Designing an antibody Fv against Mycoplasma ribosomal protein bS20

The target is the small ribosomal subunit protein bS20 from Mycoplasma: MPNILSNAKSLKKDKARRLVRIAAKKNLKRVIDKSLESKDISLVYKTLDSQLSRGIIKKNKCNRLKARYASRINGLK

The starting design, with VH and VL each numbered sequentially: VH: EVQLVESGPGLVQPSQSLSITCTVSGFSLTKHDIHWVRQSPGKGLEWLGVIFFIGSTSYNAAFISRLSITKDNSKSQVFFKMNSLQPNDTAVYYCDREGGPDSDFDYWGQGTLVTVSA VL: DVLMTQSPLSLPVSLGDQASISCRSSQTDEDFDGLNYLEWYLQKPGQSPKLLIYKNSIRAYGVPDRFSGSGSGTDFTLKISRVEAEDLGVYYCFQESTDQDTFGGGTKLEIK

In silico complex, binder last:
Amino acid sequence: MPNILSNAKSLKKDKARRLVRIAAKKNLKRVIDKSLESKDISLVYKTLDSQLSRGIIKKNKCNRLKARYASRINGLK
Amino acid sequence: EVQLVESGPGLVQPSQSLSITCTVSGFSLTKHDIHWVRQSPGKGLEWLGVIFFIGSTSYNAAFISRLSITKDNSKSQVFFKMNSLQPNDTAVYYCDREGGPDSDFDYWGQGTLVTVSA
Amino acid sequence: DVLMTQSPLSLPVSLGDQASISCRSSQTDEDFDGLNYLEWYLQKPGQSPKLLIYKNSIRAYGVPDRFSGSGSGTDFTLKISRVEAEDLGVYYCFQESTDQDTFGGGTKLEIK
Repeated sequence: MPNILSNAKSLKKDKARRLVRIAAKKNLKRVIDKSLESKDISLVYKTLDSQLSRGIIKKNKCNRLKARYASRINGLK
Repeated sequence: EVQLVESGPGLVQPSQSLSITCTVSGFSLTKHDIHWVRQSPGKGLEWLGVIFFIGSTSYNAAFISRLSITKDNSKSQVFFKMNSLQPNDTAVYYCDREGGPDSDFDYWGQGTLVTVSA
Repeated sequence: DVLMTQSPLSLPVSLGDQASISCRSSQTDEDFDGLNYLEWYLQKPGQSPKLLIYKNSIRAYGVPDRFSGSGSGTDFTLKISRVEAEDLGVYYCFQESTDQDTFGGGTKLEIK
């Protein structure tokens, strides 16, 4: 039953990846909310850079989110 | 007065690289994002990428492997480089300022025609 | 990747007619910050594109009230209640996504 074992391993890997993404998303939301209140972007940048280096997000998304929240904190847009 | 001026080579041979300089005035590159858009008869407007005021970039997925956008804030210049040009890259290339609050692309450069020939 | 599909590609009208232009986005935002606002641009012959509508439905400065934007999610519509000669040109929708920005393919509004 090689297909059964292969499917179970693939499902386990997919579940693990989803849990990592969910936790990262919740952590990022908490950091963003705190940074908007304190008007300090530095922890948002650190959190996004960590997610990029861990392969959770890609470079385009990382860069765009940094700019979005920097703009909101600085009132430039 | 806000102004953006593109300076490019006009003609490019196939497989060569394209370099365009966008020189801006009337605003600071540390406070505004600069977008790159091209327009061709076959495809209309195509968004290529952006360099954000903080210095980071985002690229259209179709171009990310061959496109690089950089800037020099002190010179008020944005640099666009695209590798491996082919004839279907012939277009007018624009640099555009993202506008004020709740608006996009309110200031466009005049555009520079880039022709790729054999 | 985000795909923006406009229809129709060409829209012939008589002056005074109502015109309706559709834009469909392939983007379904899976992020907590899923504000993927749609914008509409008009490019008149020989001119740079100009912003008409932002945030799906808000008219830009100086845009007449005969222009209205509507829609949400993946389906958006631009309506012109009474087409005038100055409204002729190519209309583009534009959307920022979490990865990149994307223009639609354009809709040419022209006289029958």

Every structure and every change in binding described here comes from computation, and none has been measured.

Round 1 tries VH Tyr59Glu + VL Asp31Asn + VL Asp101Tyr. Tyr59 makes a backbone hydrogen bond with target Asn60, Asp31 grazes target Lys25 and Lys61, and Asp101 forms a salt bridge with target Arg64. Does this variant bind better, worse or the same as the starting design?

Prediction: Worse. The variant cannot be placed reliably on the target. Removing two carboxylates that face basic residues may be costly, but the three substitutions cannot be judged separately.

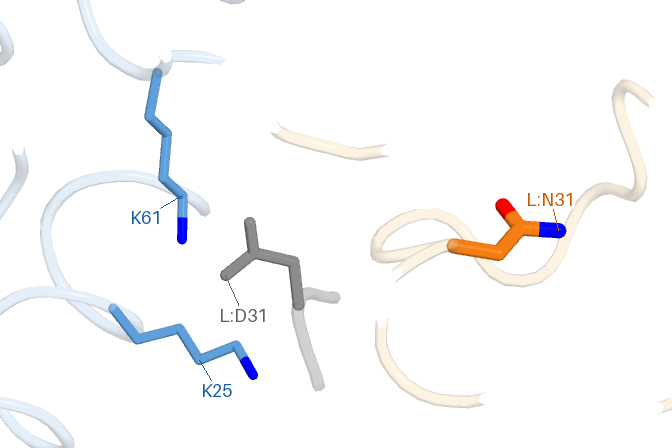
VL Asp31Asn, overlaid on the earlier pose near target Lys25 and Lys61, with the old side chain gray, the new one orange and target residues blue. Throughout, dashed lines are the polar contacts of just the one model drawn; the discussion ignores those that don't recur across predictions.

Round 2 tries VH Pro101Glu in CDR-H3, where the proline rests against target Lys77. Does it make this a better binder?

Prediction: No, a worse one, with no dependable binding geometry. A glutamate beside a lysine looks attractive, but proline also restricts the backbone, and the loop may need that restraint.

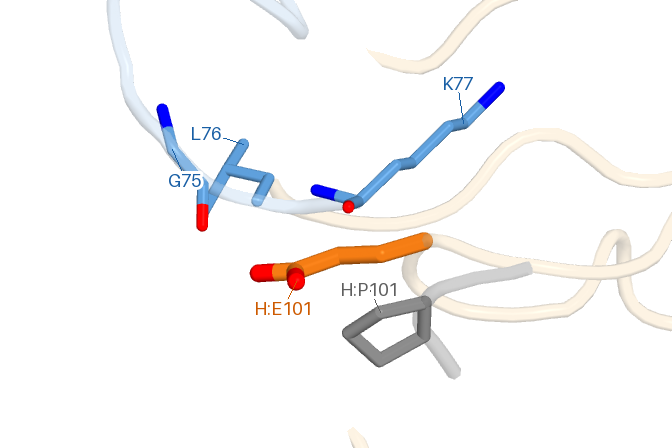
VH Pro101Glu, overlaid on the earlier pose near target Gly75, Leu76 and Lys77.

Round 3 tries VH Pro101Ala, putting a small, neutral side chain in place of the same ring beside target Lys77. Would this variant be preferred over the best design so far?

Prediction: No, the starting design binds better, and the variant's placement is uncertain. Since a charged and a neutral replacement both lose, the likely cause is the missing proline.

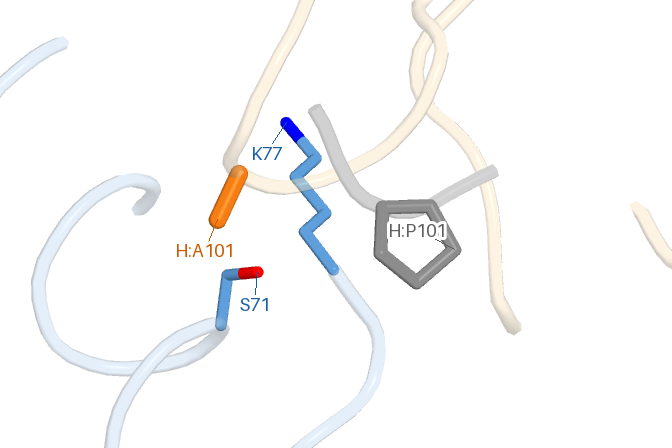
VH Pro101Ala, overlaid on the earlier pose near target Ser71 and Lys77.

Round 4 tries VH Ser58Ala in CDR-H2, where the serine hydrogen-bonds to target Arg64. Is binding better, worse or the same?

Prediction: Better, and Ala58 is carried forward. It sits against target Asn60, while VH Phe53 gains contact with target Ala67 and VL Asp99 gains a backbone hydrogen bond with target Asn60. A hydroxyl must shed water to enter an interface, and this one may not have repaid that cost. Removing it seems to let the neighboring loops settle closer.

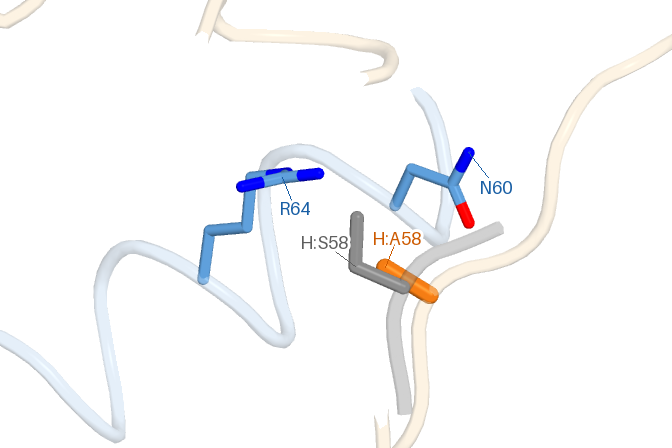
VH Ser58Ala with target Asn60 and Arg64.

Round 5 tries VL Asp33Leu in CDR-L1. In the best design so far, this aspartate only brushes target Arg68, Tyr69 and Arg72. Does leucine improve the binder?

Prediction: No, it weakens it. Leucine does find nonpolar contact with target Leu65 and Tyr69, but that apparently fails to replace a short, negatively charged side chain near two arginines.

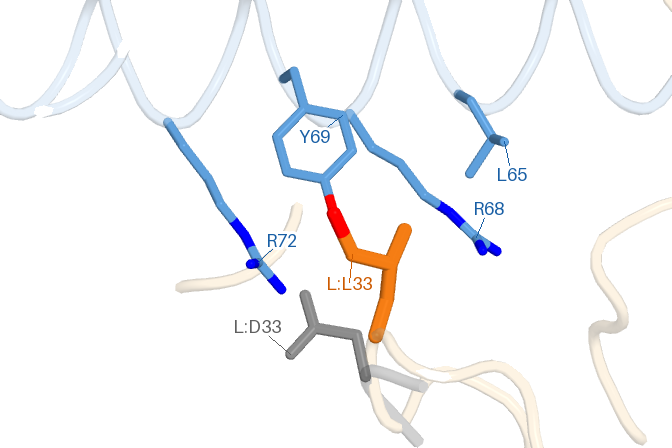
VL Asp33Leu with target Leu65, Arg68, Tyr69 and Arg72.

Round 6 tries VH Phe53Thr + VL Asp31Leu + VL Asp99Ser. Phe53 covers target Ala67, Ala70 and Ser71, Asp31 now pairs with target Arg68, and Asp99 has its backbone hydrogen bond with target Asn60. Would this variant be favored for engaging the target?

Prediction: No, the best design so far binds better, and no trustworthy pose emerges for the variant. An aromatic ring and two negative charges disappear together, and any of those losses could be responsible.

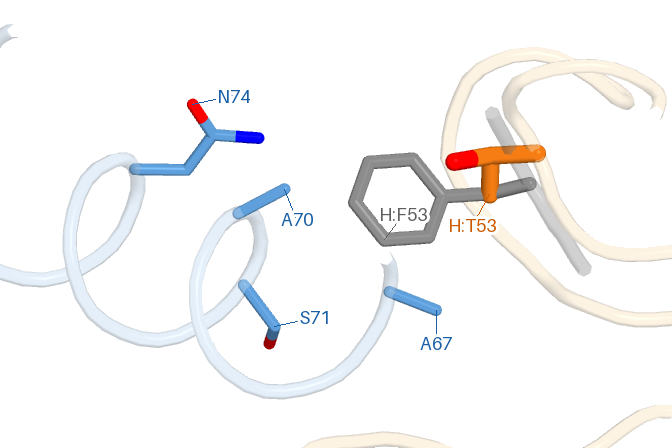
VH Phe53Thr, overlaid on the earlier pose near target Ala67, Ala70, Ser71 and Asn74.

Round 7 tries VL Asp33Glu, which keeps the charge and lengthens by one carbon the side chain lying at the edge of target Arg68, Tyr69 and Arg72. Is this better, worse or the same?

Prediction: Worse. The binder shifts, leaving Glu33 in faint contact with target Lys29. VH Lys31 and Phe53 reach target Asn74, and VH Asp33 hydrogen-bonds to target Ser71. However, VH Phe52 loses target Asn63 and Arg64, and Phe53 loses target Ala67. Taken with the leucine result, this suggests that VL position 33 needs both aspartate's charge and its short reach.

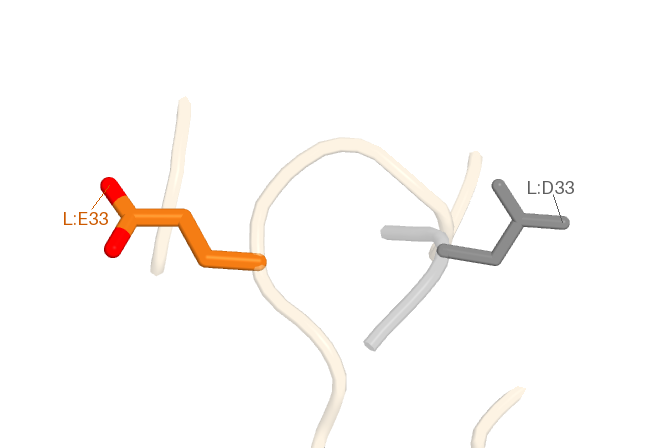
VL Asp33Glu, with the old binder overlaid on the new pose and no target residue near enough to draw.

Round 8 tries VH Ile54Leu + VL Ser97Pro + VL Thr98Ser. Ile54 lies against target Lys66 and Ala67, Ser97 skims target Arg64, and Thr98 leans on target Lys61. Do these substitutions make a better binder?

Prediction: No, a far worse one, whose position on the target is unresolved. Proline could distort CDR-L3, and the other two substitutions each remove branching next to the backbone. Which matters most is unknown.

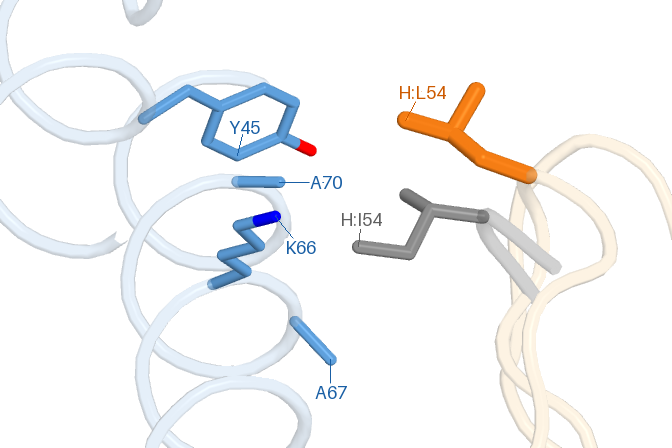
VH Ile54Leu with target Tyr45, Lys66, Ala67 and Ala70.

Round 9 tries VH Ser56Thr in CDR-H2. The serine touches target Asn63 and hydrogen-bonds to its backbone. Would threonine be preferred?

Prediction: Yes, it binds better, and Thr56 joins Ala58 in the best design so far. Threonine makes the same contacts with target Asn63, so these do not explain the gain. Its extra methyl group may steady the local fit in this particular design.

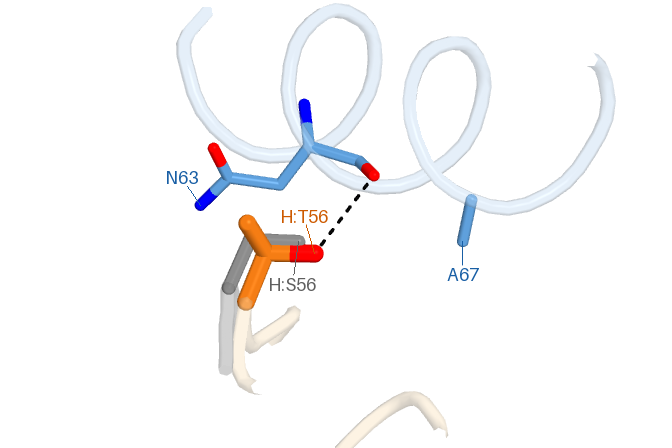
VH Ser56Thr with target Asn63 and Ala67.

Round 10 tries VH Pro101Glu on this updated design, in which the proline has no consistent contact with the target. Is binding better, worse or the same?

Prediction: Far worse, and the variant has no reliable pose. With no steady contact to lose, the result strengthens the inference that proline matters through the shape it gives CDR-H3.

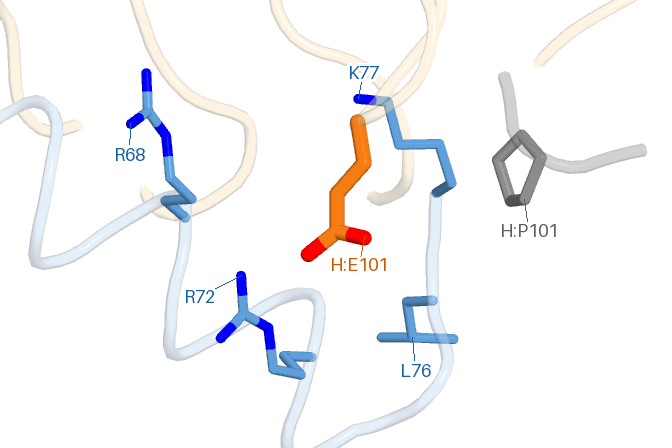
VH Pro101Glu, overlaid on the earlier pose near target Arg68, Arg72, Leu76 and Lys77.

Round 11 tries VL Ser97His in CDR-L3, where the serine now makes a backbone hydrogen bond with target Arg64. Does histidine make this a better binder?

Prediction: No, a much worse one, which cannot be positioned with any certainty. Histidine could in principle keep a backbone bond, so perhaps its ring is hard to accommodate as the loop sits in this design.

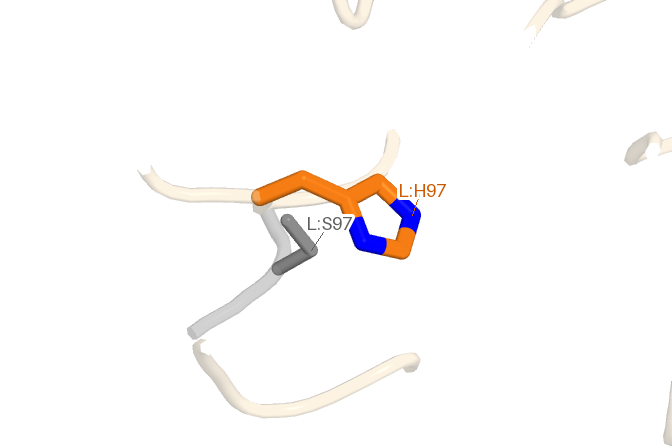
VL Ser97His, overlaid on the earlier pose, with no target residue near enough to draw.

Round 12 tries VH Phe52Glu + VH Glu98Pro + VL Asp31Val. Phe52 lies across target Asn63, Arg64 and Ala67, Glu98 has no lasting target contact, and Asp31 here forms a salt bridge with target Arg21. Would this variant be preferred?

Prediction: No, the best design so far binds far better, and the variant finds no convincing placement. Putting a charge in place of a central aromatic ring is a plausible cause, but so are the new proline in CDR-H3 and the lost salt bridge.

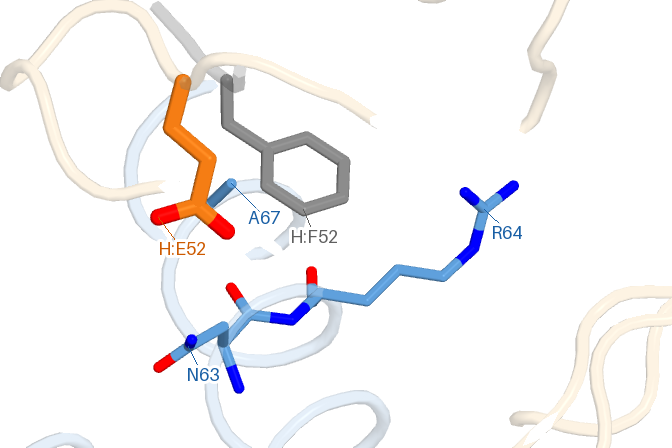
VH Phe52Glu with target Asn63, Arg64 and Ala67.

Round 13 tries VH Phe105Ser + VL Asp29Leu + VL Phe32Val. Phe105 makes no steady target contact, Asp29 forms a salt bridge with target Lys61, and Phe32 now rests on target Leu65. Is the variant better, worse or the same?

Prediction: Far better, and all three substitutions are carried forward. Val32 nestles among target Lys25, Leu28, Lys29, Ile32 and Tyr69, while neither Ser105 nor Leu29 holds a steady contact. VL Asp31 gains a salt bridge with target Arg68, and VL Tyr37 lies against that arginine and hydrogen-bonds to target Arg72. In exchange, VH Thr56 loses its hydrogen bond to target Asn63, VL Glu96 its close packing with target Arg64, and VL Thr98 its backbone bond with target Lys61.

The compact valine may let CDR-L1 seat more closely, though no variant separates its effect from those of the other two substitutions.

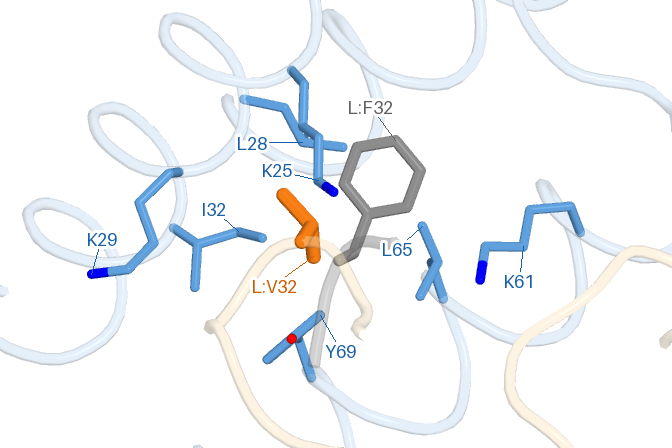
VL Phe32Val with target Lys25, Leu28, Lys29, Ile32, Lys61, Leu65 and Tyr69.

Round 14 tries VH Thr56Ser, restoring the original residue where threonine still touches target Asn63. Does this improve the binder?

Prediction: No, it is about the same, and Thr56 stays. Serine touches target Asn63 too. The earlier advantage of threonine seems to have depended on the surrounding interface, which has since rearranged.

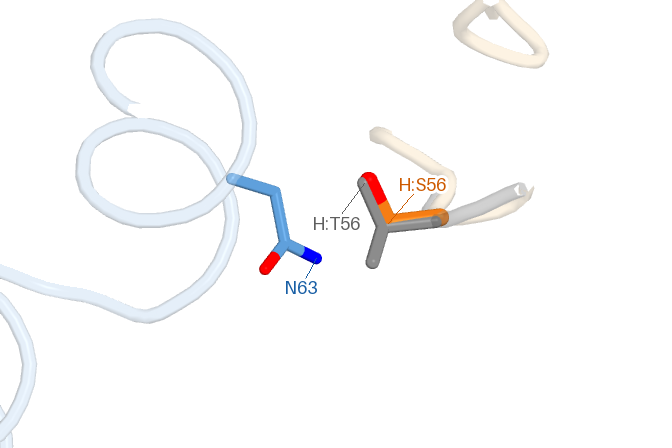
VH Thr56Ser with target Asn63.

Round 15 tries VH Phe53His, changing the ring that covers target Ala67, Ala70 and Ser71. Would histidine be preferred?

Prediction: No, neither binds appreciably better, so Phe53 remains. Histidine keeps contact with target Ala67 and Ser71 and hydrogen-bonds to the Ala67 backbone, but gives up Ala70. VH Pro101 also gains contact with target Arg72. The polar gain may roughly offset the smaller nonpolar surface.

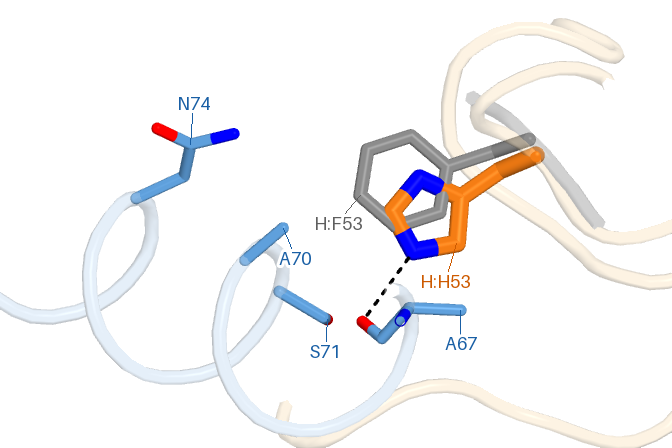
VH Phe53His with target Ala67, Ala70, Ser71 and Asn74.

Round 16 tries VH Phe53His + VH Thr56Ser + VL Ser97His. Phe53 covers target Ala67, Ala70 and Ser71, Thr56 touches target Asn63, and Ser97 now makes its backbone hydrogen bond with target Lys61. Is this better, worse or the same?

Prediction: About the same, and none of the three is kept. His53 contacts target Ala67 and Ser71, and Ser56 stays against target Asn63. His97 keeps the backbone bond with target Lys61 and adds a side-chain hydrogen bond to it. The substitution that was so costly in round 11 is tolerated in this combination, possibly because CDR-L3 now meets the target differently.

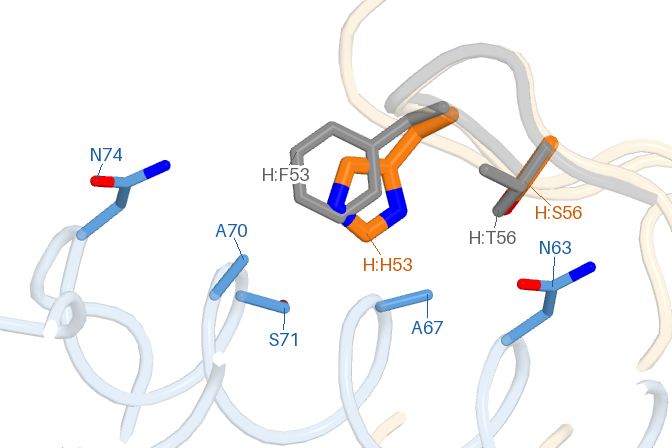
VH Phe53His + VH Thr56Ser with target Asn63, Ala67, Ala70, Ser71 and Asn74.

The best design overall is the one from round 13, carrying VH Ser56Thr + VH Ser58Ala + VH Phe105Ser + VL Asp29Leu + VL Phe32Val. Its interface is modelled with confidence, and it is predicted to bind far better than the starting design.

Its sequence is: VH: EVQLVESGPGLVQPSQSLSITCTVSGFSLTKHDIHWVRQSPGKGLEWLGVIFFIGTTAYNAAFISRLSITKDNSKSQVFFKMNSLQPNDTAVYYCDREGGPDSDSDYWGQGTLVTVSA VL: DVLMTQSPLSLPVSLGDQASISCRSSQTLEDVDGLNYLEWYLQKPGQSPKLLIYKNSIRAYGVPDRFSGSGSGTDFTLKISRVEAEDLGVYYCFQESTDQDTFGGGTKLEIK

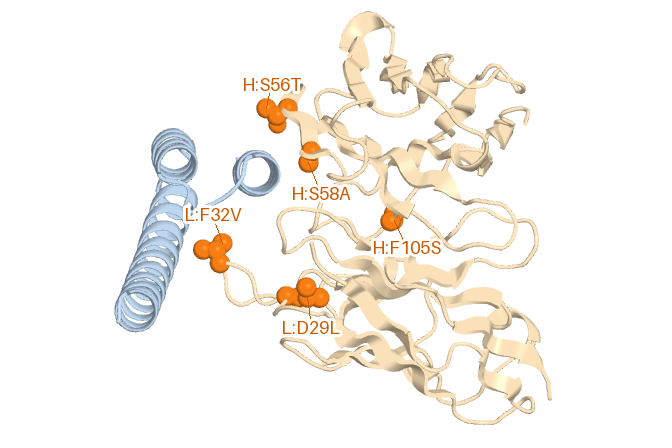
The whole final complex, with the target pale blue, the binder pale orange and the side chains that differ from the start as orange spheres.

What does this target want from a binder? The predictions favor well-placed carboxylates along its basic helix from Lys59 to Asn74. VL Asp31 pairs with target Lys61 and Arg68, VL Glu96 and Asp101 with target Arg64, and VL Asp33 and VH Asp102 with target Arg72. VL Tyr37 supports this network at target Arg68 and Arg72, and VL Ser97 and Asp99 hydrogen-bond around target Asn60 and Lys61.

They also favor nonpolar cover from VH Phe52, Phe53 and Ile54 around target Ala67, with histidine an equal alternative at VH 53. Alanine suits VH 58 beside target Asn60, and either threonine or serine serves at VH 56 in the final interface. At VL 32, the best design uses a compact hydrophobic side chain against target Leu28, Ile32 and Tyr69.

The predictions argue against replacing VH Pro101, even with an acid, and against making VL Asp33 longer or nonpolar. A bulky residue at VL 97 is a risk that depends on its surroundings. Combinations that remove VL Asp31 or alter the VH 52 to 54 patch mostly fare poorly, although the individual causes remain unresolved.